A surface made of β-strands poses a double chemical problem: its exposed backbone amides and carbonyls need hydrogen-bond partners when water leaves, and the side chains between them need a complementary shape. The site on this target, an ATP-binding cassette domain-containing protein from Streptosporangiales, consisted of such strands, rich in leucine, isoleucine and valine and bordered by loops and helices. All structures and changes in binding described here were predicted, not measured.

Target sequence: MAYLNPEATTPDLDEAAAAVGLQELVERLGGYETGIPPGGGDLSQGERQLITLARAYLSPAPVIVLDEATSHLDPATEARAENALATRSGTLIVIAHRITSAERAHQVLLLDGPVPLLGTHETLQTRSETYADLVGHWHT

Starting minibinder sequence: QHHHERQTIAPGFGAKNPTIDFLMEPNKGDDPDSSILTITVTYYVEDKDGKEEEVVVTLIITVESKRLEILRRRNQ

Computed backbone of the complex, before any changes:
Amino acid sequence: MAYLNPEATTPDLDEAAAAVGLQELVERLGGYETGIPPGGGDLSQGERQLITLARAYLSPAPVIVLDEATSHLDPATEARAENALATRSGTLIVIAHRITSAERAHQVLLLDGPVPLLGTHETLQTRSETYADLVGHWHT
Amino acid sequence: QHHHERQTIAPGFGAKNPTIDFLMEPNKGDDPDSSILTITVTYYVEDKDGKEEEVVVTLIITVESKRLEILRRRNQ
Repeated sequence: MAYLNPEATTPDLDEAAAAVGLQELVERLGGYETGIPPGGGDLSQGERQLITLARAYLSPAPVIVLDEATSHLDPATEARAENALATRSGTLIVIAHRITSAERAHQVLLLDGPVPLLGTHETLQTRSETYADLVGHWHT
Repeated sequence: QHHHERQTIAPGFGAKNPTIDFLMEPNKGDDPDSSILTITVTYYVEDKDGKEEEVVVTLIITVESKRLEILRRRNQ
């Protein structure tokens, strides 16, 4: 409650922790009501990011922007957290740290050279050789 | 009904120093309970002579609320 959302019910807190993969950290911290010092105490940067993402999951905000919000997470943990936030109604905007965030998006703005391209992950692979190369190197 | 929109801004090889600005304004159109979110992305590219050129691109999204939440990495 103290560090995630003081107004959330325990079922909502359990849902958020399960969704972003925070359950083991919550157990180690001693539940939802433990105090976390300013600056995060002994938490890793990735653990701090997961807490922030769980707060966003619980937020009533209709637009969430992730701008380097998953930079300290491994790819599997990043995917889980982004997918969890995408289940919320409203808009999720991701400033991609990894090309795999683009794979998950309904629409991608590719900032590549003097002419930016807007499309889907699928259409950008045919419309941009640079994008196709990025995808090929990432998946091979 | 839940509506999910997922947008990604992907910096590629040629995009230098991208900055992203957000502006939310009341919708002047048919839905007064919505807002218009304008996302302005500015980045730089090098031409073949090594000179930097500015590129500006704008995305416009209709959203149901006037509130925007931005999650950023705290400190370096």

The first strand of the 76-residue binder ran between target segments Leu92 to Ala96 and Gln107 to Leu111, pairing with both. Its middle strands covered neighboring side chains, and its fifth paired with target Val63 to Asp67. Each mutant was made from and compared with the working design, the best sequence up to that point.

Ile61Trp, in the binder's fourth strand, left predicted binding essentially unchanged. Isoleucine had only grazed target Ile93, whereas tryptophan rested against it, and binder Leu37 gained contact with target Val63. The added nonpolar contact brought no evident benefit, and Ile61 stayed.

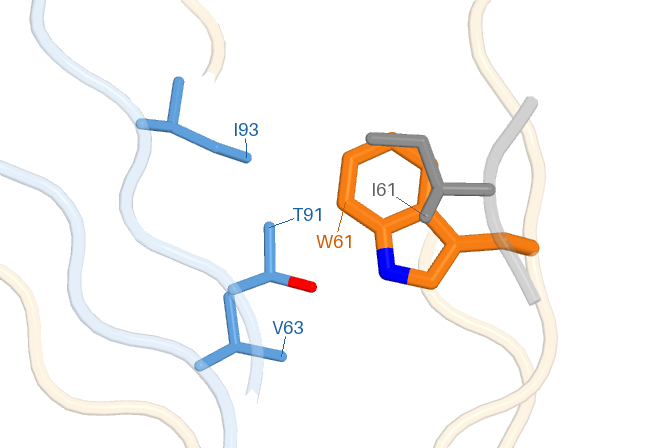
Ile61Trp is shown with the old side chain in gray, the new one in orange, and target Val63, Thr91 and Ile93 in blue. Each close-up shows one of several predicted models, with close polar atoms joined by dashes; the text counts only contacts that most of the models share.

His4Thr, in the N-terminal loop, was computed to be neutral and was not kept. Histidine had lain against target Thr87 and Arg88, hydrogen-bonding to the Arg88 backbone. Threonine preserved that bond, moved its packing to target Ala86 and added bonds with Ala86 and His106, apparently an even trade.

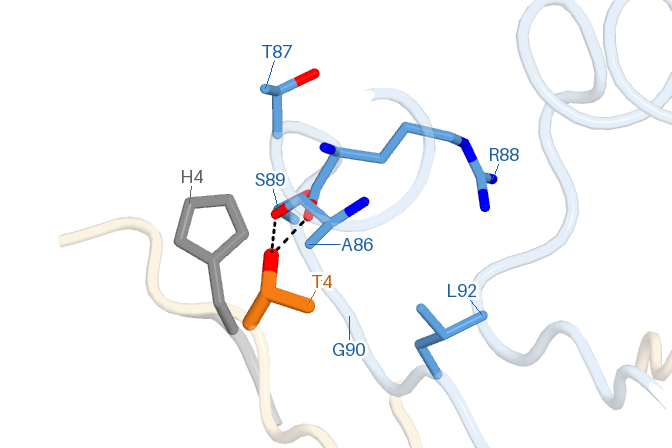
His4Thr is shown beside target Ala86, Thr87 and Arg88.

Together, Tyr43His in the third strand and Glu69Ala in the fifth were predicted to weaken binding, and both were dropped. Tyr43 had covered target Leu111 and bonded to the Gly113 backbone, while Glu69 had hydrogen-bonded to target Ser59. Shorter side chains may have forfeited these interactions, but the mutant could not be placed reliably, and neither replacement could be blamed alone.

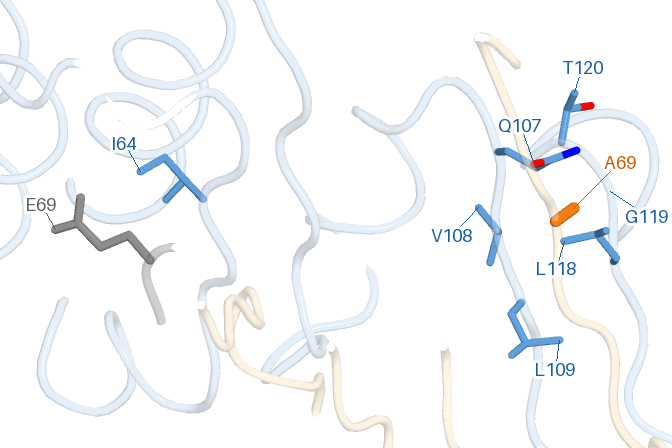
Glu69Ala is shown with the mutant laid onto the earlier pose, among target residues including Ile64, Gln107 and Leu109.

In the first strand, Thr8Ile made no appreciable difference to computed binding. Threonine had touched target Ser101 and Ala102 and bonded to the Ser101 backbone. Isoleucine, lacking a hydroxyl, met target Val94 and Val108 instead and kept the strand pairing. Nonpolar packing perhaps offset the lost bond, and Thr8 remained.

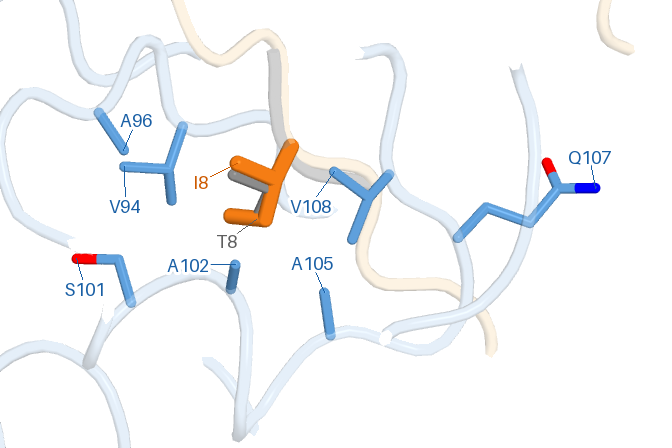
Thr8Ile is shown with target Val94, Ser101, Ala102 and Val108.

The fourth-strand pair Val55Leu and Leu59Ile was computed to be unfavorable and was set aside. Val55 had sat against target Pro114 and Pro116, and Leu59 against target Leu109 and Leu118. Both replacements preserved hydrophobicity, which suggested a sensitivity to length or branching, but no dependable model of the complex emerged to explain the loss.

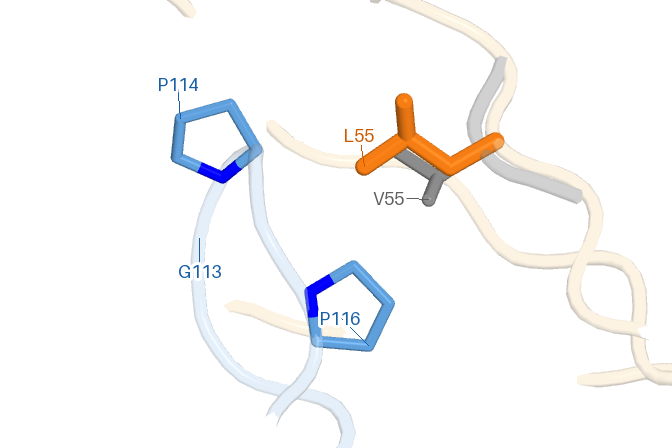
Val55Leu is shown next to target Gly113, Pro114 and Pro116.

Pro11Ile, in the first strand, was predicted to strengthen binding greatly, and this mutant became the working design. Proline, which has no backbone NH to donate, had scarcely reached target Ala96 and Leu111. Isoleucine paired with the backbone of target Val94 and Ala96 and nestled against Ile95, Leu109 and Leu111. These had been the contacts of binder Ile9, so the strand had slid by two residues. In the shifted pose, binder Arg6 gave up its salt bridge to target Glu82 and met Thr87 and Arg88. The gain plausibly came from a β-branched residue that could both extend the pairing and cover aliphatic side chains.

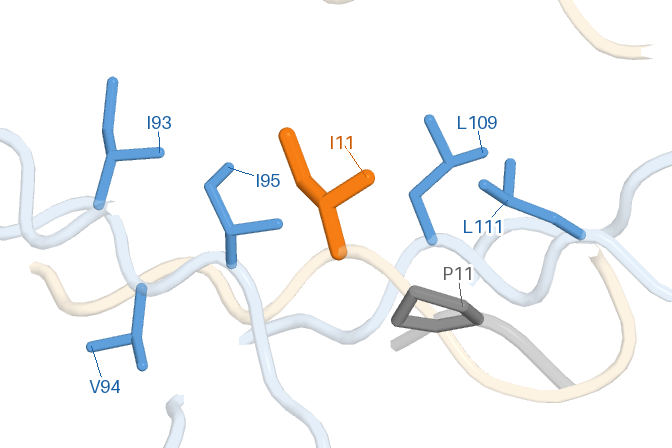
Pro11Ile is shown with the old binder laid onto the new pose, beside target Ile93, Val94, Ile95, Leu109 and Leu111.

Leu59Asp, in the fourth strand, was computed to be strongly unfavorable, so leucine stayed. It had covered target Leu109 and Leu118, whereas aspartate held no lasting contact, and binder Phe13, Ile39 and Val55 also lost packing. A carboxylate is costly to strip of water, and these target leucines presumably offered nothing in return.

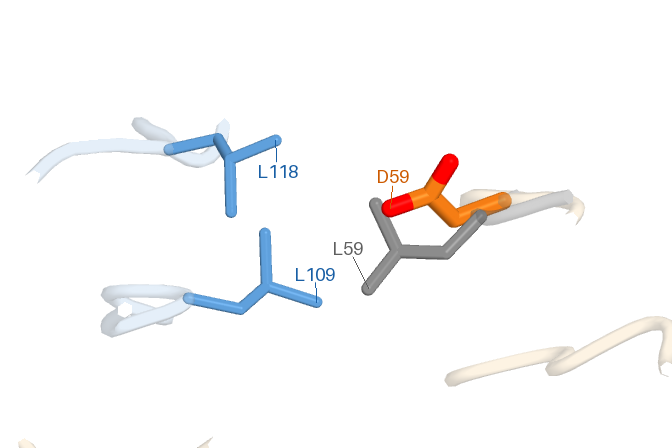
Leu59Asp is shown with target Leu109 and Leu118.

Combining Glu69Trp and Leu71Tyr in the fifth strand was predicted to strengthen binding, and both were carried forward. Glu69 had bonded to target Ser59 and paired with Val63 and Val65; tryptophan instead lay on the target loop at Pro60 and Ala61. Tyr71 took over that backbone pairing and touched target Ala56, Ser59 and Ile64, leaving leucine's former place by Thr52 and Leu66. This strand, too, had slid by two residues, perhaps to accommodate the rings, though this mutant alone could not apportion the credit.

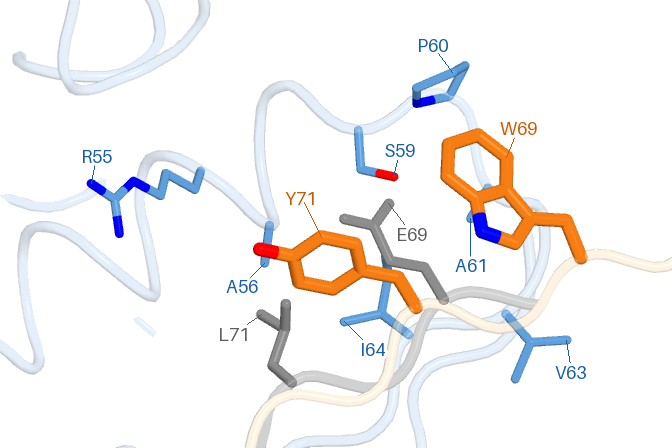
Glu69Trp and Leu71Tyr are shown with the old binder laid onto the new pose, near target Ala56, Ser59, Pro60, Ala61 and Ile64.

The reversion Tyr71Leu was computed to be unfavorable. Leucine left target Ser59 and Ile64, returned to Thr52 and Leu66, and paired again with Val65 and Asp67. Because binder Trp69 was still present, the comparison isolated a contribution from tyrosine, which seemed to hold the strand in its newer register. Tyr71 was retained.

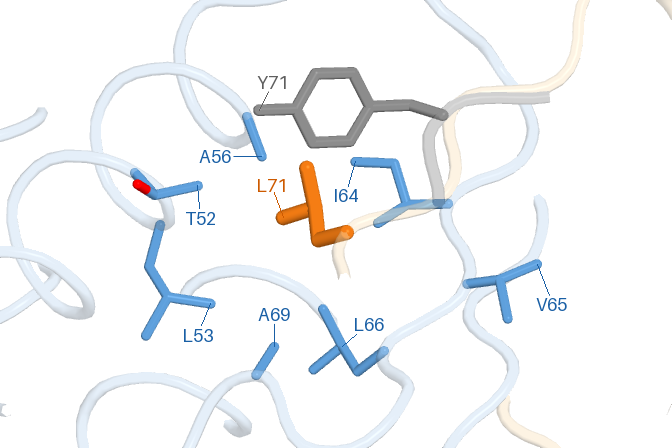
Tyr71Leu is shown with the old binder laid onto the new pose, near target Thr52, Ala56, Ile64 and Leu66.

Predicted binding held about level with Thr8Ser, which was not adopted. Since the first strand's shift, Thr8 had faced target Leu92 and Ala105. Serine lost the Ala105 contact but kept Leu92 and the strand pairing, and added a bond to the backbone of target His106. Threonine's methyl group appeared dispensable.

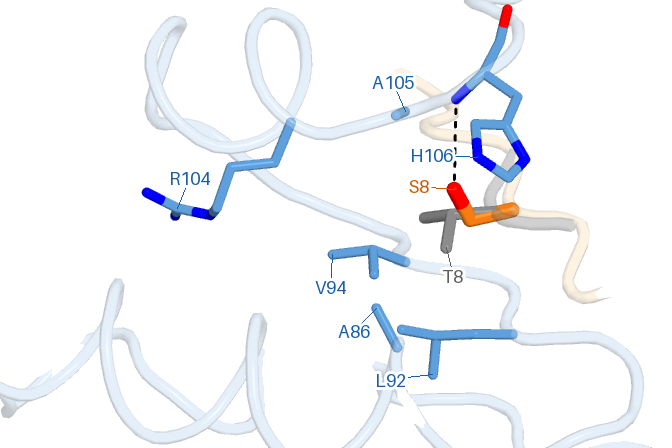
Thr8Ser is shown among target Leu92, Ala105 and His106.

Ala15Gly, in the loop after the first strand, was predicted to weaken binding and was discarded. Alanine's packing against target Leu111 gave way to a backbone hydrogen bond with the same residue, and binder Arg74 lost its salt bridge to target Asp67. Glycine's flexibility may have made the loop costlier to order.

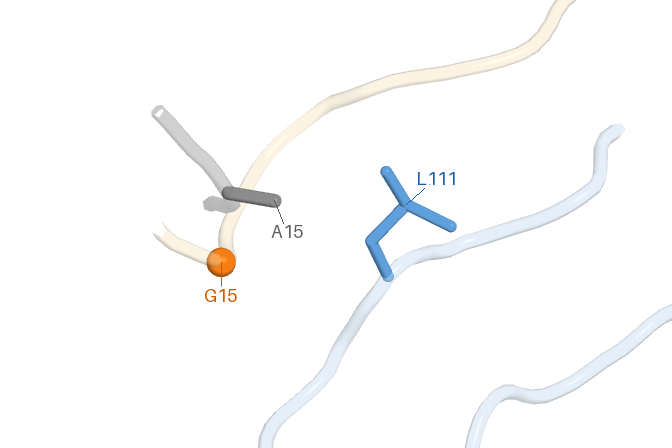
Ala15Gly is shown beside target Leu111.

The first-strand replacement Ala10Tyr was computed to be unfavorable. Tyrosine kept alanine's pairing with target Gln107 and Leu109, bonded to the backbone of Ala96 and Arg98, and pressed against Ala96, Ser101 and Ala102. However, binder Phe13 lost its hold on target Arg98 and Ala102. The new ring probably competed for space that Phe13 already used well, and Ala10 stayed.

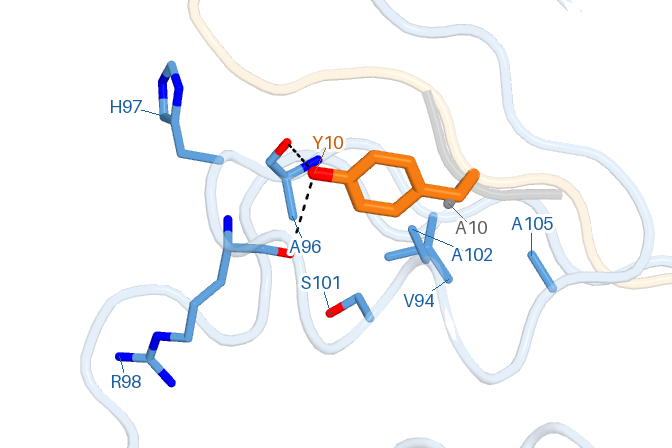
Ala10Tyr is shown with target Ala96, Arg98, Ser101 and Ala102.

With Ile20Phe in the second strand, computed binding was much the same, and the working design stood. Either side chain rested on target Ile95, and binder Leu37 gained contact with target Ile93. This position seemed to accept a larger hydrophobic group without rewarding it.

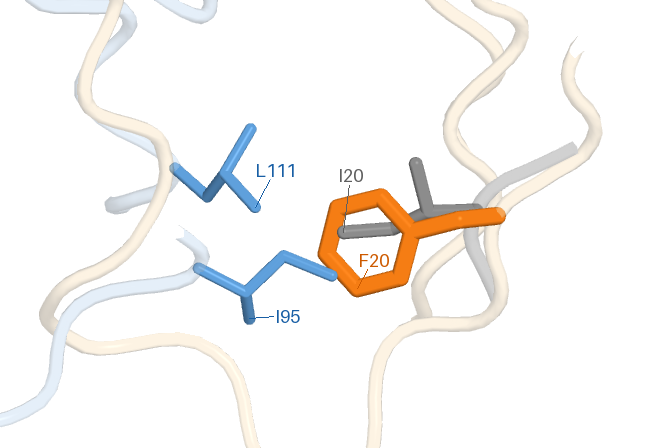
Ile20Phe is shown near target Ile95 and Leu111.

Arg73Ile, in the fifth strand, was computed to be favorable and entered the working design. Arginine had touched target Thr52 while sitting near the like charge of Arg55. Isoleucine settled among target Thr52, Leu53, Leu66 and Ala69 and paired with Val65 and Asp67, roughly where binder Leu71 had once been. Filling this largely nonpolar patch, extending the pairing and relieving repulsion apparently outweighed the lost salt bridge between binder Arg74 and target Asp67.

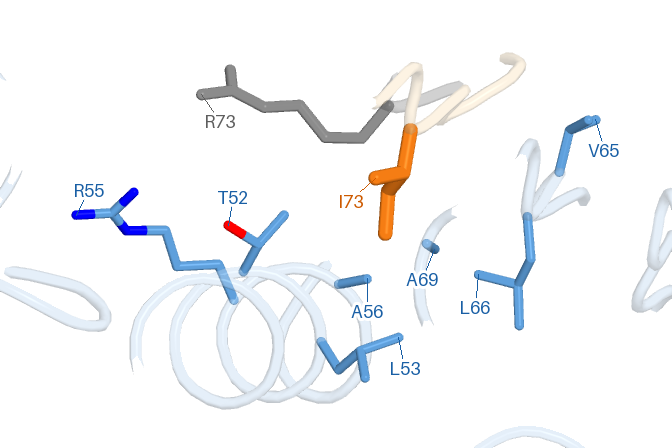
Arg73Ile is shown among target Thr52, Leu53, Arg55, Leu66 and Ala69.

A mutant carrying Ala15His in the loop and Tyr71Phe in the fifth strand was predicted to bind about as well as the working design, and was not kept. Histidine lost alanine's backbone bond and packing with target Leu111, only skimming the surface. Phenylalanine preserved tyrosine's contacts and added target Arg55. Unless opposing effects canceled, neither the hydroxyl at binder position 71 nor close packing at 15 was essential.

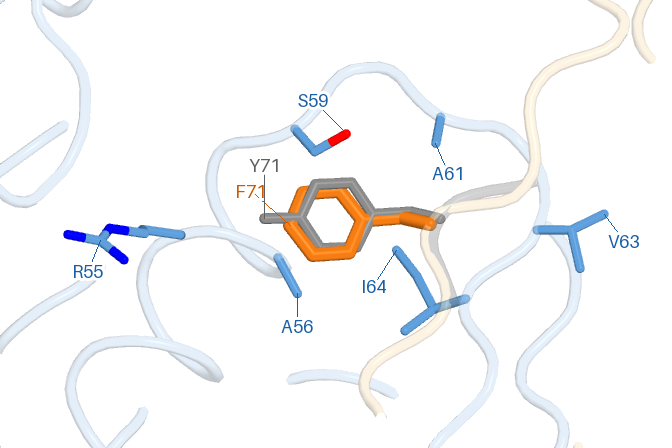
Tyr71Phe is shown beside target Arg55, Ala56 and Ser59.

In the first strand, Ile11Phe was predicted to weaken binding, so isoleucine remained. The backbone pairing and contacts with target Ile93 and Leu109 survived, but the ring exchanged Leu111 for Ile95, and binder Gln7 lost its hydrogen bond to target Thr91. A flat ring may have fitted these aliphatic residues less well than a compact, branched side chain.

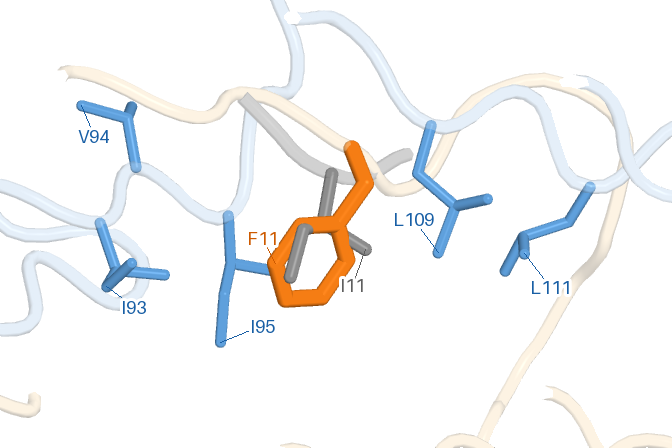
Ile11Phe is shown with target Ile93, Ile95, Leu109 and Leu111.

Val45Gln in the third strand and Trp69Asn in the fifth were jointly computed to be neutral, and neither was adopted. Glutamine maintained valine's contacts with target Gly113 and Pro114 and added a bond to the Gly113 backbone. Asparagine still touched target Ala61 but no longer Pro60. Barring compensation between the two, these target loops seemed tolerant of polar partners.

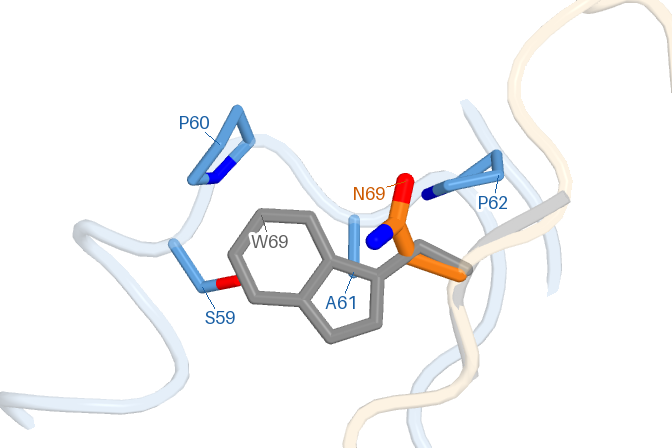
Trp69Asn is shown along target Ser59, Pro60, Ala61 and Pro62.

The best design overall carried Pro11Ile, Glu69Trp, Leu71Tyr and Arg73Ile. It was predicted to bind far better than the start, and its interface was modelled with confidence.

Final sequence: QHHHERQTIAIGFGAKNPTIDFLMEPNKGDDPDSSILTITVTYYVEDKDGKEEEVVVTLIITVESKRLWIYRIRNQ

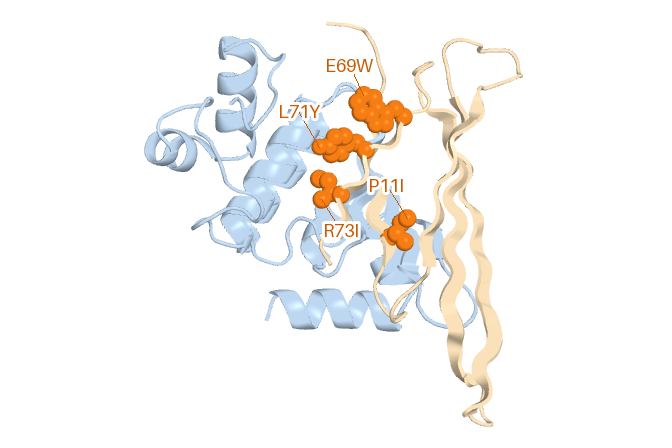
The whole final complex is shown with the target in pale blue, the binder in pale orange, and side chains that differ from the start as orange spheres.

Overall, the predictions favored a binder whose first and fifth strands paired extensively with the target backbone and carried well-fitted nonpolar side chains. That meant isoleucine at position 11, against target Ile93, Leu109 and Leu111; an aromatic ring at 71, beside target Ala56 and Ser59; and isoleucine at 73, by target Leu53 and Leu66. They also favored keeping leucine at 59 over target Leu109 and Leu118, and a small residue at 10 that left room for binder Phe13. Binder positions 4, 8, 20 and 61, and probably 45 and 69, allowed some latitude. The choices to avoid, by these predictions, were proline or phenylalanine at 11, a bulky ring at 10, glycine at 15, arginine at 73 near target Arg55, and especially a carboxylate at 59, facing the target's leucines.